The starting design is an antibody Fv with no reliably predicted seat on its target, the bacterial cell division protein ZapA.

Target: MKGVNVEIMGQTLIVASDADDEWVKSVAETVDDRIRQLRESGQTVSSINLAILAALNFADELERLKKQHQELLERIAAINSRLGAAIDG

Starting design: VH: EVQLLESGGGLVQPGGSLRLSCAASGFTFSDYGFSWVRQAPGKGLEWVSSISRFGGITYYADSVKGRFTISRDNSKNTLYLQMNSLRAEDTAVYYCARSMSTLNFSLSGMDVWGQGTTVTVSS VL: QAVLTQPASLSASPGASASLTCTLRSGISVGDFYIYWYQQKPGSPPQYLLRYNSDSLKQQGSGVPSRFSGSKDASANAGILLISGLQSEDEADYYCMIKLMFGLVFGGGTKLTVL

A model of the two together, with the target as the first chain:
Amino acid sequence: MKGVNVEIMGQTLIVASDADDEWVKSVAETVDDRIRQLRESGQTVSSINLAILAALNFADELERLKKQHQELLERIAAINSRLGAAIDG
Amino acid sequence: EVQLLESGGGLVQPGGSLRLSCAASGFTFSDYGFSWVRQAPGKGLEWVSSISRFGGITYYADSVKGRFTISRDNSKNTLYLQMNSLRAEDTAVYYCARSMSTLNFSLSGMDVWGQGTTVTVSS
Amino acid sequence: QAVLTQPASLSASPGASASLTCTLRSGISVGDFYIYWYQQKPGSPPQYLLRYNSDSLKQQGSGVPSRFSGSKDASANAGILLISGLQSEDEADYYCMIKLMFGLVFGGGTKLTVL
């Protein structure tokens, strides 16, 4: 396991990971960019509060993506059912 | 033109209920969070409640928790405040206001305000 | 104790400057917050003026004259609204506000009289 240096909120962190270095750096940059957006949007400038807000934003995006994925699976099932009915008819 | 228009205020007895509405026009309602802010006669501004742009996160002042419910209907471009168990100290002009930030979970300052609707709680 | 404290009233002459203060209570630092400022004239809703955290993190409200500006006095733990070139229409109530993690807090407001 190797350490990857990343920078978040002006702090250098060493992230231990089996993942590709470029992937780890990309994830860290995504987090840092979101924190910067939150700081500039008139939110808090507190480091702890910015981190909490960023975590909430990412958790919300994840849950929306899960819902979209489930909806897509349901649409596929409905299409298969309609195709089955048309072929049998 | 960006506008917010409150309605539903009136005279109600202590313990009663009212539902306030805030109709929005001139902008994409679903891009923004919203707040209710009240002002008792001769007093300053008091934040009451806020709701995120998608409605999943709500915030309440301690003085109204458990009694007031903020909600929104993005299909009708309308914000609501359901007020139950009203008390004399809830007497105020109630303003709806649009949050400036379009980021999710954003509870930021307010740039567009309605004209207000008056709630009077009196026996 | 109140989170934000504003003087109840302030008087100034036309053409002069007014410096309105918004003091944060002990235990929270003005350096950690955007200070939002609102103007309210009698019979009207509040109007957004500006927010200020630093010279690089500030925003003027749409249509708000540049004679309104924000700053901070770290030694006083206070946000400051400076109104220069006072005009009679600047007579109003002025509120500061900060965003806490789970709520908003207004100061008590300052009534500015232009004499």

Every structure and binding outcome here is a prediction, with no experimental measurement behind it. Each trial ranks a variant against the parent, the best design so far. Numbering is sequential along each chain, and binder residues are marked VH or VL.

Trial 1 sets VL L57K against the parent: the variant is predicted to bind more weakly. This CDR-L2 substitution trades a hydrophobic side chain for a charged one, but neither design docks clearly enough to explain the loss.

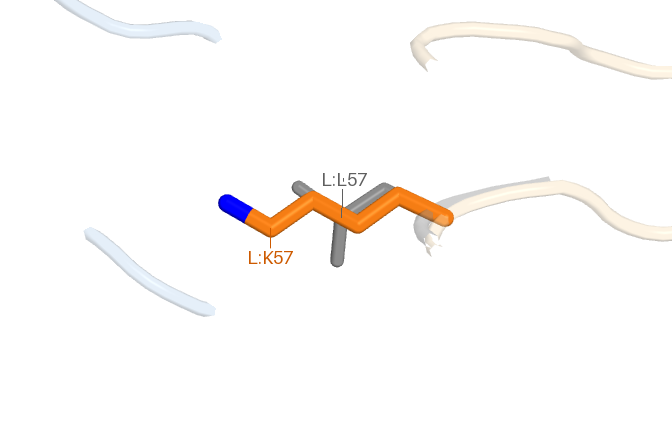
VL L57K, with the old binder overlaid on the new pose; close-ups show old side chains gray, new ones orange and target residues blue, though none is near enough here. Here and below, any dashes link polar atoms that lie close in one sampled model; the description keeps to bonds found in a majority of the models.

In trial 2, provided VL R51N is present, the binder's hold is expected to loosen. The framework loses a long, positively charged hydrogen-bond donor. Placement stays uncertain, so no particular contact can be blamed.

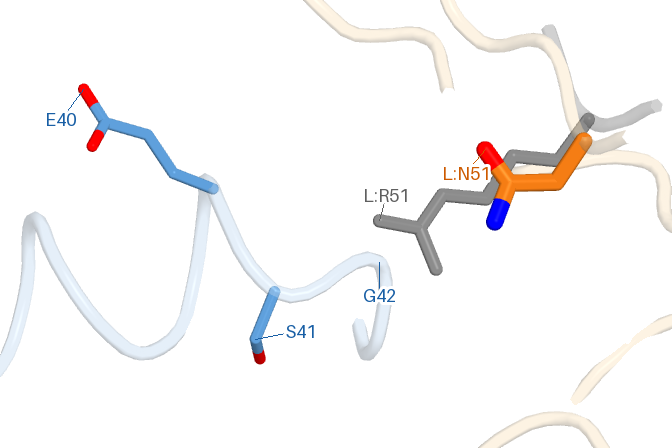
VL R51N near target Glu40, Ser41 and Gly42.

Trial 3 combines VH L103W, VH F105W and VL L57I, and is annotated as predicted to reduce affinity. Two tryptophans may overcrowd CDR-H3, but there is no dependable pose, and the substitutions cannot be judged separately.

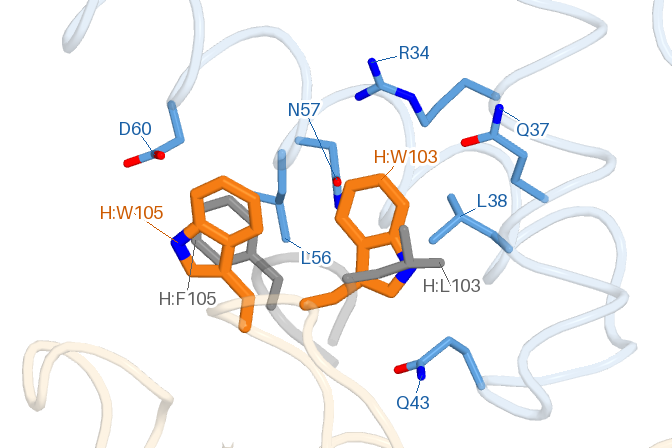
VH L103W and F105W near target Arg34, Gln37, Leu38, Leu56 and Asp60.

With VH S106F and VL Y34W in trial 4, the modelled binder may well bind less avidly. Both add aromatic bulk, and the first removes a hydroxyl. The docking remains unresolved, as does each substitution's share of the loss.

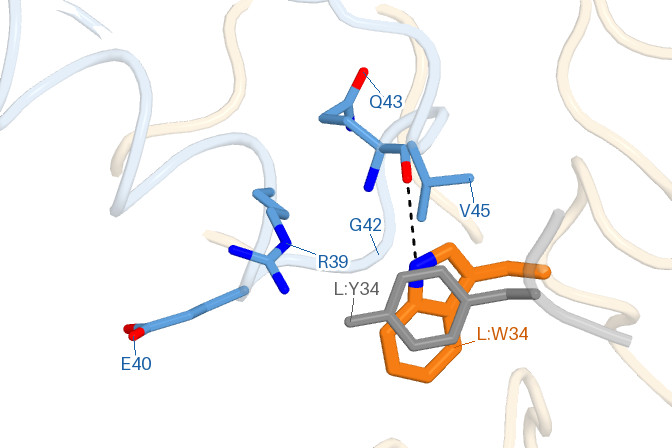
VL Y34W near target Arg39, Glu40, Gly42, Gln43 and Val45.

After VL M101L in trial 5, the computed interface is plausibly about as stable as before. The variant does take up a defined position, its CDR-L3 leucine against target Leu53, but this hydrophobic contact brings no clear gain. The parent stays.

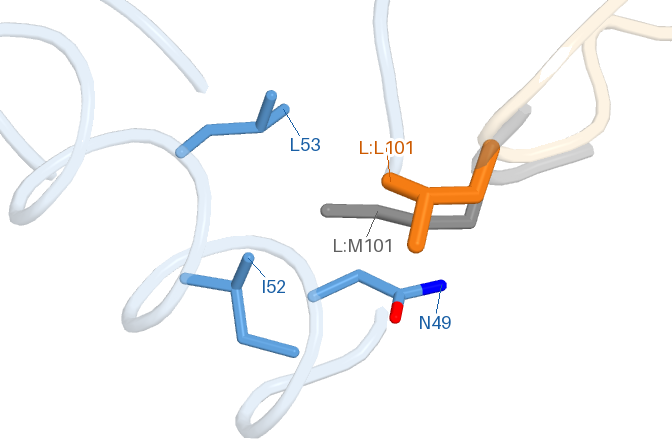
VL M101L near target Asn49, Ile52 and Leu53.

In trial 6, VH L103G likely leaves predicted complex formation about unchanged and is not kept. Neither design has a settled orientation, so removing this side chain says little about its value in a formed interface.

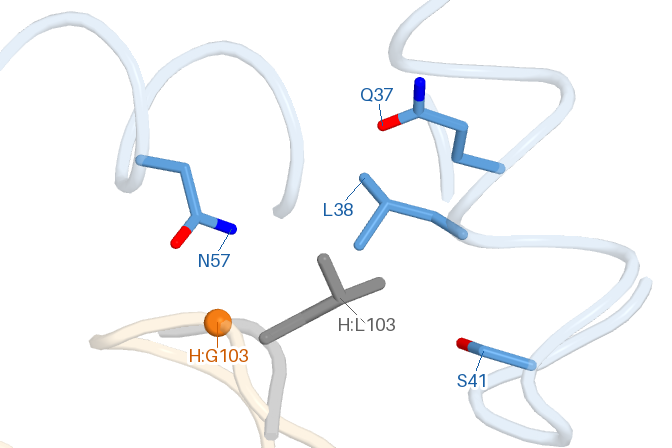
VH L103G near target Gln37, Leu38, Ser41 and Asn57.

Trial 7 sets VH N104D, VL Y36T and VL R51L against the parent: predicted binding is weaker. Together they make the binder more negative and remove an aromatic ring. Without trustworthy contacts, the cause stays open.

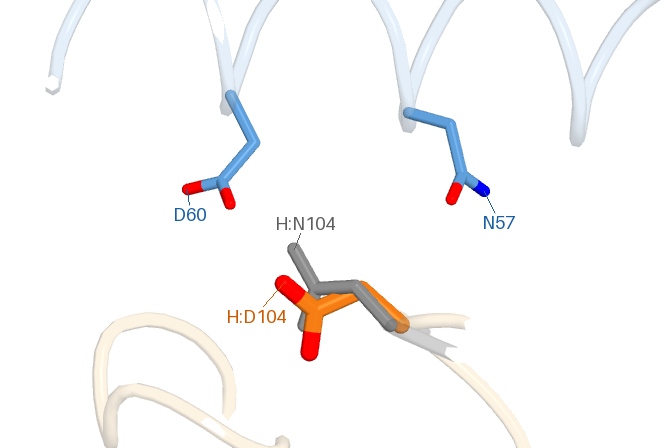
VH N104D near target Asn57 and Asp60.

In trial 8, provided VL F33W is present, the binder's hold is expected to tighten greatly. Where the parent has no clear placement, the variant rests its CDR-L1 tryptophan against target Gln43 and Thr44, in a loop between helices. The broader indole probably offers that loop more packing surface than phenylalanine does. This single substitution accounts for the gain, and the variant becomes the parent.

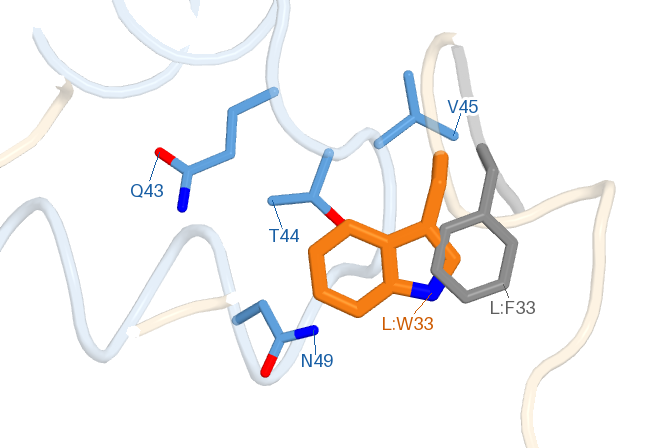
VL F33W near target Gln43, Thr44, Val45 and Asn49.

Trial 9 pairs VL Y34W with VL Y36H, and the computed annotation is affinity-enhancing. VL Trp34 keeps the tyrosine's hydrogen bonds to the backbone of target Arg39 and Gln43, and extends its packing from Gly42 and Gln43 to include Glu40 and Thr44. VL His36, like its predecessor, touches target Gly42 and hydrogen-bonds to its backbone. Wider packing or a better fit of the smaller histidine could be responsible. Both carry forward.

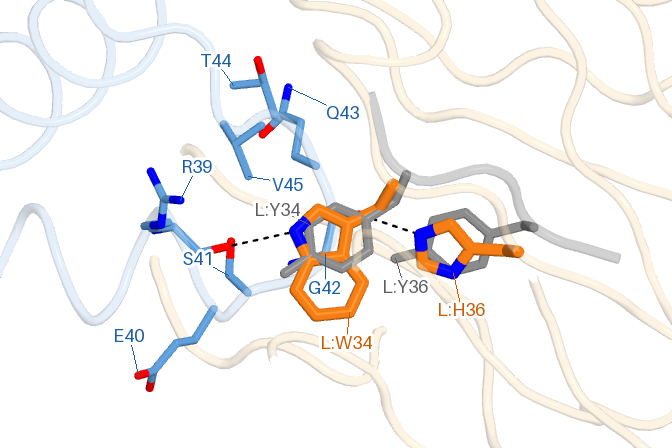
VL Y34W and Y36H along target Arg39 through Val45.

With VL L57S and VL M101I in trial 10, the modelled binder may well bind less avidly. The serine exchanges leucine's packing against target Arg39 for a hydrogen bond to Glu40. The isoleucine retains target Asn49 and Leu53 but loses Ile52, and VL Trp33 loses target Gln43. The new polar contact apparently fails to repay the lost packing, and the parent stays.

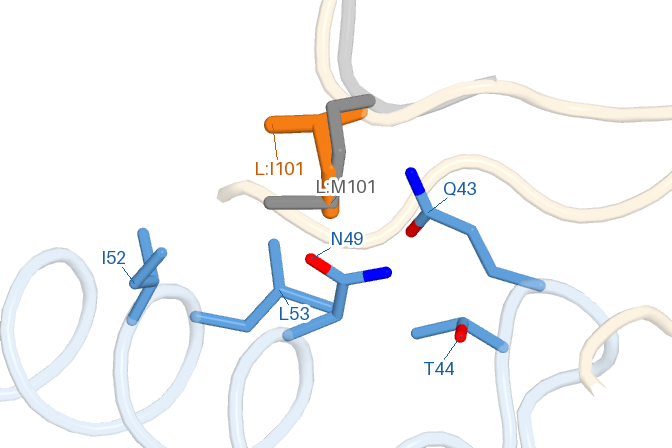
VL M101I near target Gln43, Thr44, Asn49, Ile52 and Leu53.

After VH S108V, VL W34L and VL M101Y in trial 11, the computed interface is plausibly far less stable, and the binder loses its defined position. Valine lacks the hydroxyl that bonds to the backbone of target Ser41, and leucine cannot replace the indole's bond to Arg39. Tyrosine may fit poorly where flexible methionine meets target Asn49, Ile52 and Leu53. Any of these could contribute, and none is kept.

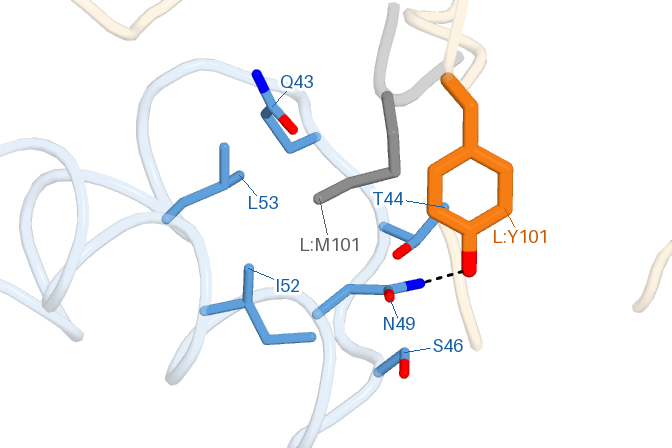
VL M101Y near target Ser46, Asn49, Ile52 and Leu53.

In trial 12, VH G56Y likely has little effect on predicted complex formation. The CDR-H2 glycine only grazes target Arg64, whereas tyrosine lies against Asp60 and hydrogen-bonds to it. The contacts do not explain why this earns nothing, and the parent stays.

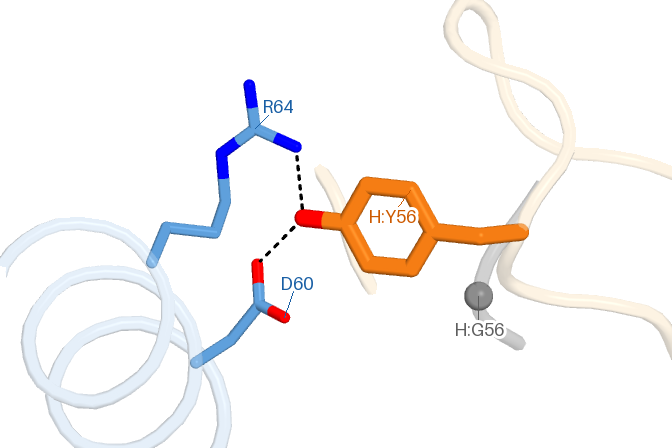
VH G56Y near target Asp60 and Arg64.

Trial 13 sets VH F54D, VH F105A and VL W34S against the parent: predicted binding is far weaker. In the parent, VH Phe54 leans on target Arg64, VH Phe105 covers target Leu56 and Asp60, and VL Trp34 lines the target loop. The variant no longer docks convincingly, probably because so much aromatic surface goes at once, and it is dropped.

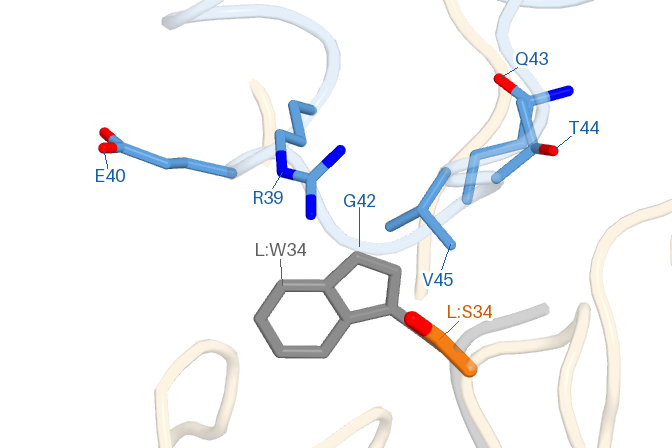
VL W34S, overlaid on the parent's pose, near target Arg39, Glu40 and Gly42 through Val45.

In trial 14, provided VH F105Y and VH L107M are present, the binder's hold is expected to stay about the same. Tyrosine preserves the ring's contacts with target Leu56 and Asp60 and adds Asn57, while methionine, like leucine, only brushes Gln43. These conservative substitutions seem tolerated, but neither carries forward.

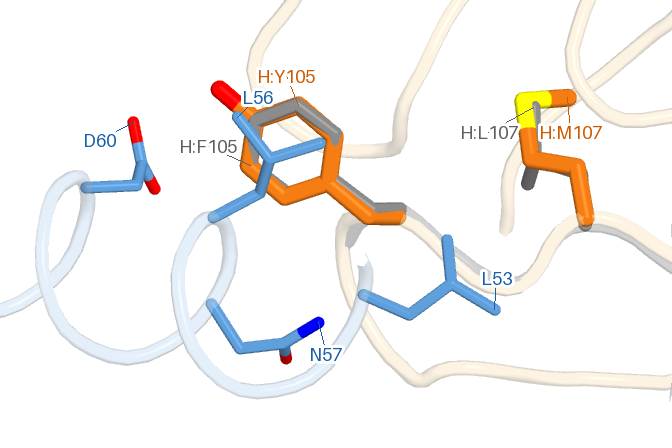
VH F105Y and L107M near target Leu53, Leu56, Asn57 and Asp60.

Trial 15 combines VL W34Y, VL N53A and VL K99G, and the computed annotation is affinity-enhancing. The restored VL Tyr34 keeps both hydrogen bonds, giving up packing against target Glu40 but gaining Arg39 and Val45. VL Ala53 largely relinquishes the asparagine's contact with target Val45. VL Gly99 replaces lysine's packing against target Gln43 with a backbone hydrogen bond, and the backbone of VH Leu107 gains one to Gln43 too. Smaller side chains may let the target loop settle closer, though no substitution is tested alone. All three are kept.

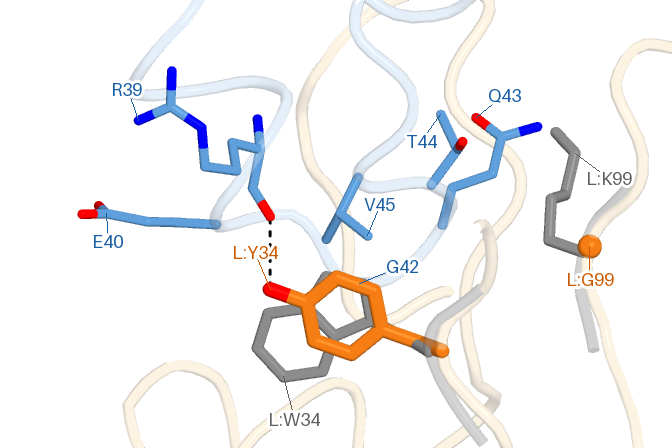
VL W34Y and K99G near target Arg39, Glu40 and Gly42 through Val45.

The trial 15 variant is the best overall, with predicted binding far better than the start's and a confidently modelled interface. It carries VL F33W, Y36H, N53A and K99G, with VH unchanged.

Final design: VH: EVQLLESGGGLVQPGGSLRLSCAASGFTFSDYGFSWVRQAPGKGLEWVSSISRFGGITYYADSVKGRFTISRDNSKNTLYLQMNSLRAEDTAVYYCARSMSTLNFSLSGMDVWGQGTTVTVSS VL: QAVLTQPASLSASPGASASLTCTLRSGISVGDWYIHWYQQKPGSPPQYLLRYASDSLKQQGSGVPSRFSGSKDASANAGILLISGLQSEDEADYYCMIGLMFGLVFGGGTKLTVL

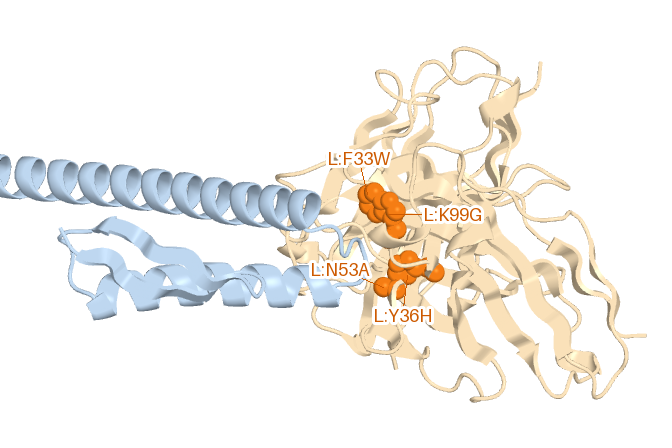
The final complex, with the target pale blue, the binder pale orange and side chains that differ from the start as orange spheres.

The predictions favor a binder that grips target Arg39 through Val45 with aromatic packing and hydrogen bonds to the backbone. Tryptophan at VL 33 has the clearest support. VL 34 suits a ring that can donate a hydrogen bond, either tyrosine or tryptophan. VL His36, VL Arg51 and VH Ser108 supply further donors, while glycine at VL 99 lets the binder's backbone meet target Gln43.

On the flanking helices, the models favor hydrophobic packing: VL Leu57 against target Arg39, flexible VL Met101 against Ile52 and Leu53, VH Leu103 against Gln37 and Leu38, and phenylalanine or tyrosine at VH 105 against Leu56. VH Asn104 adds hydrogen bonds to target Asn57 and Asp60. Mostly on the evidence of combined substitutions, the predictions disfavor stripping out interface rings, removing donors around the loop, or trading packing for a lone polar contact.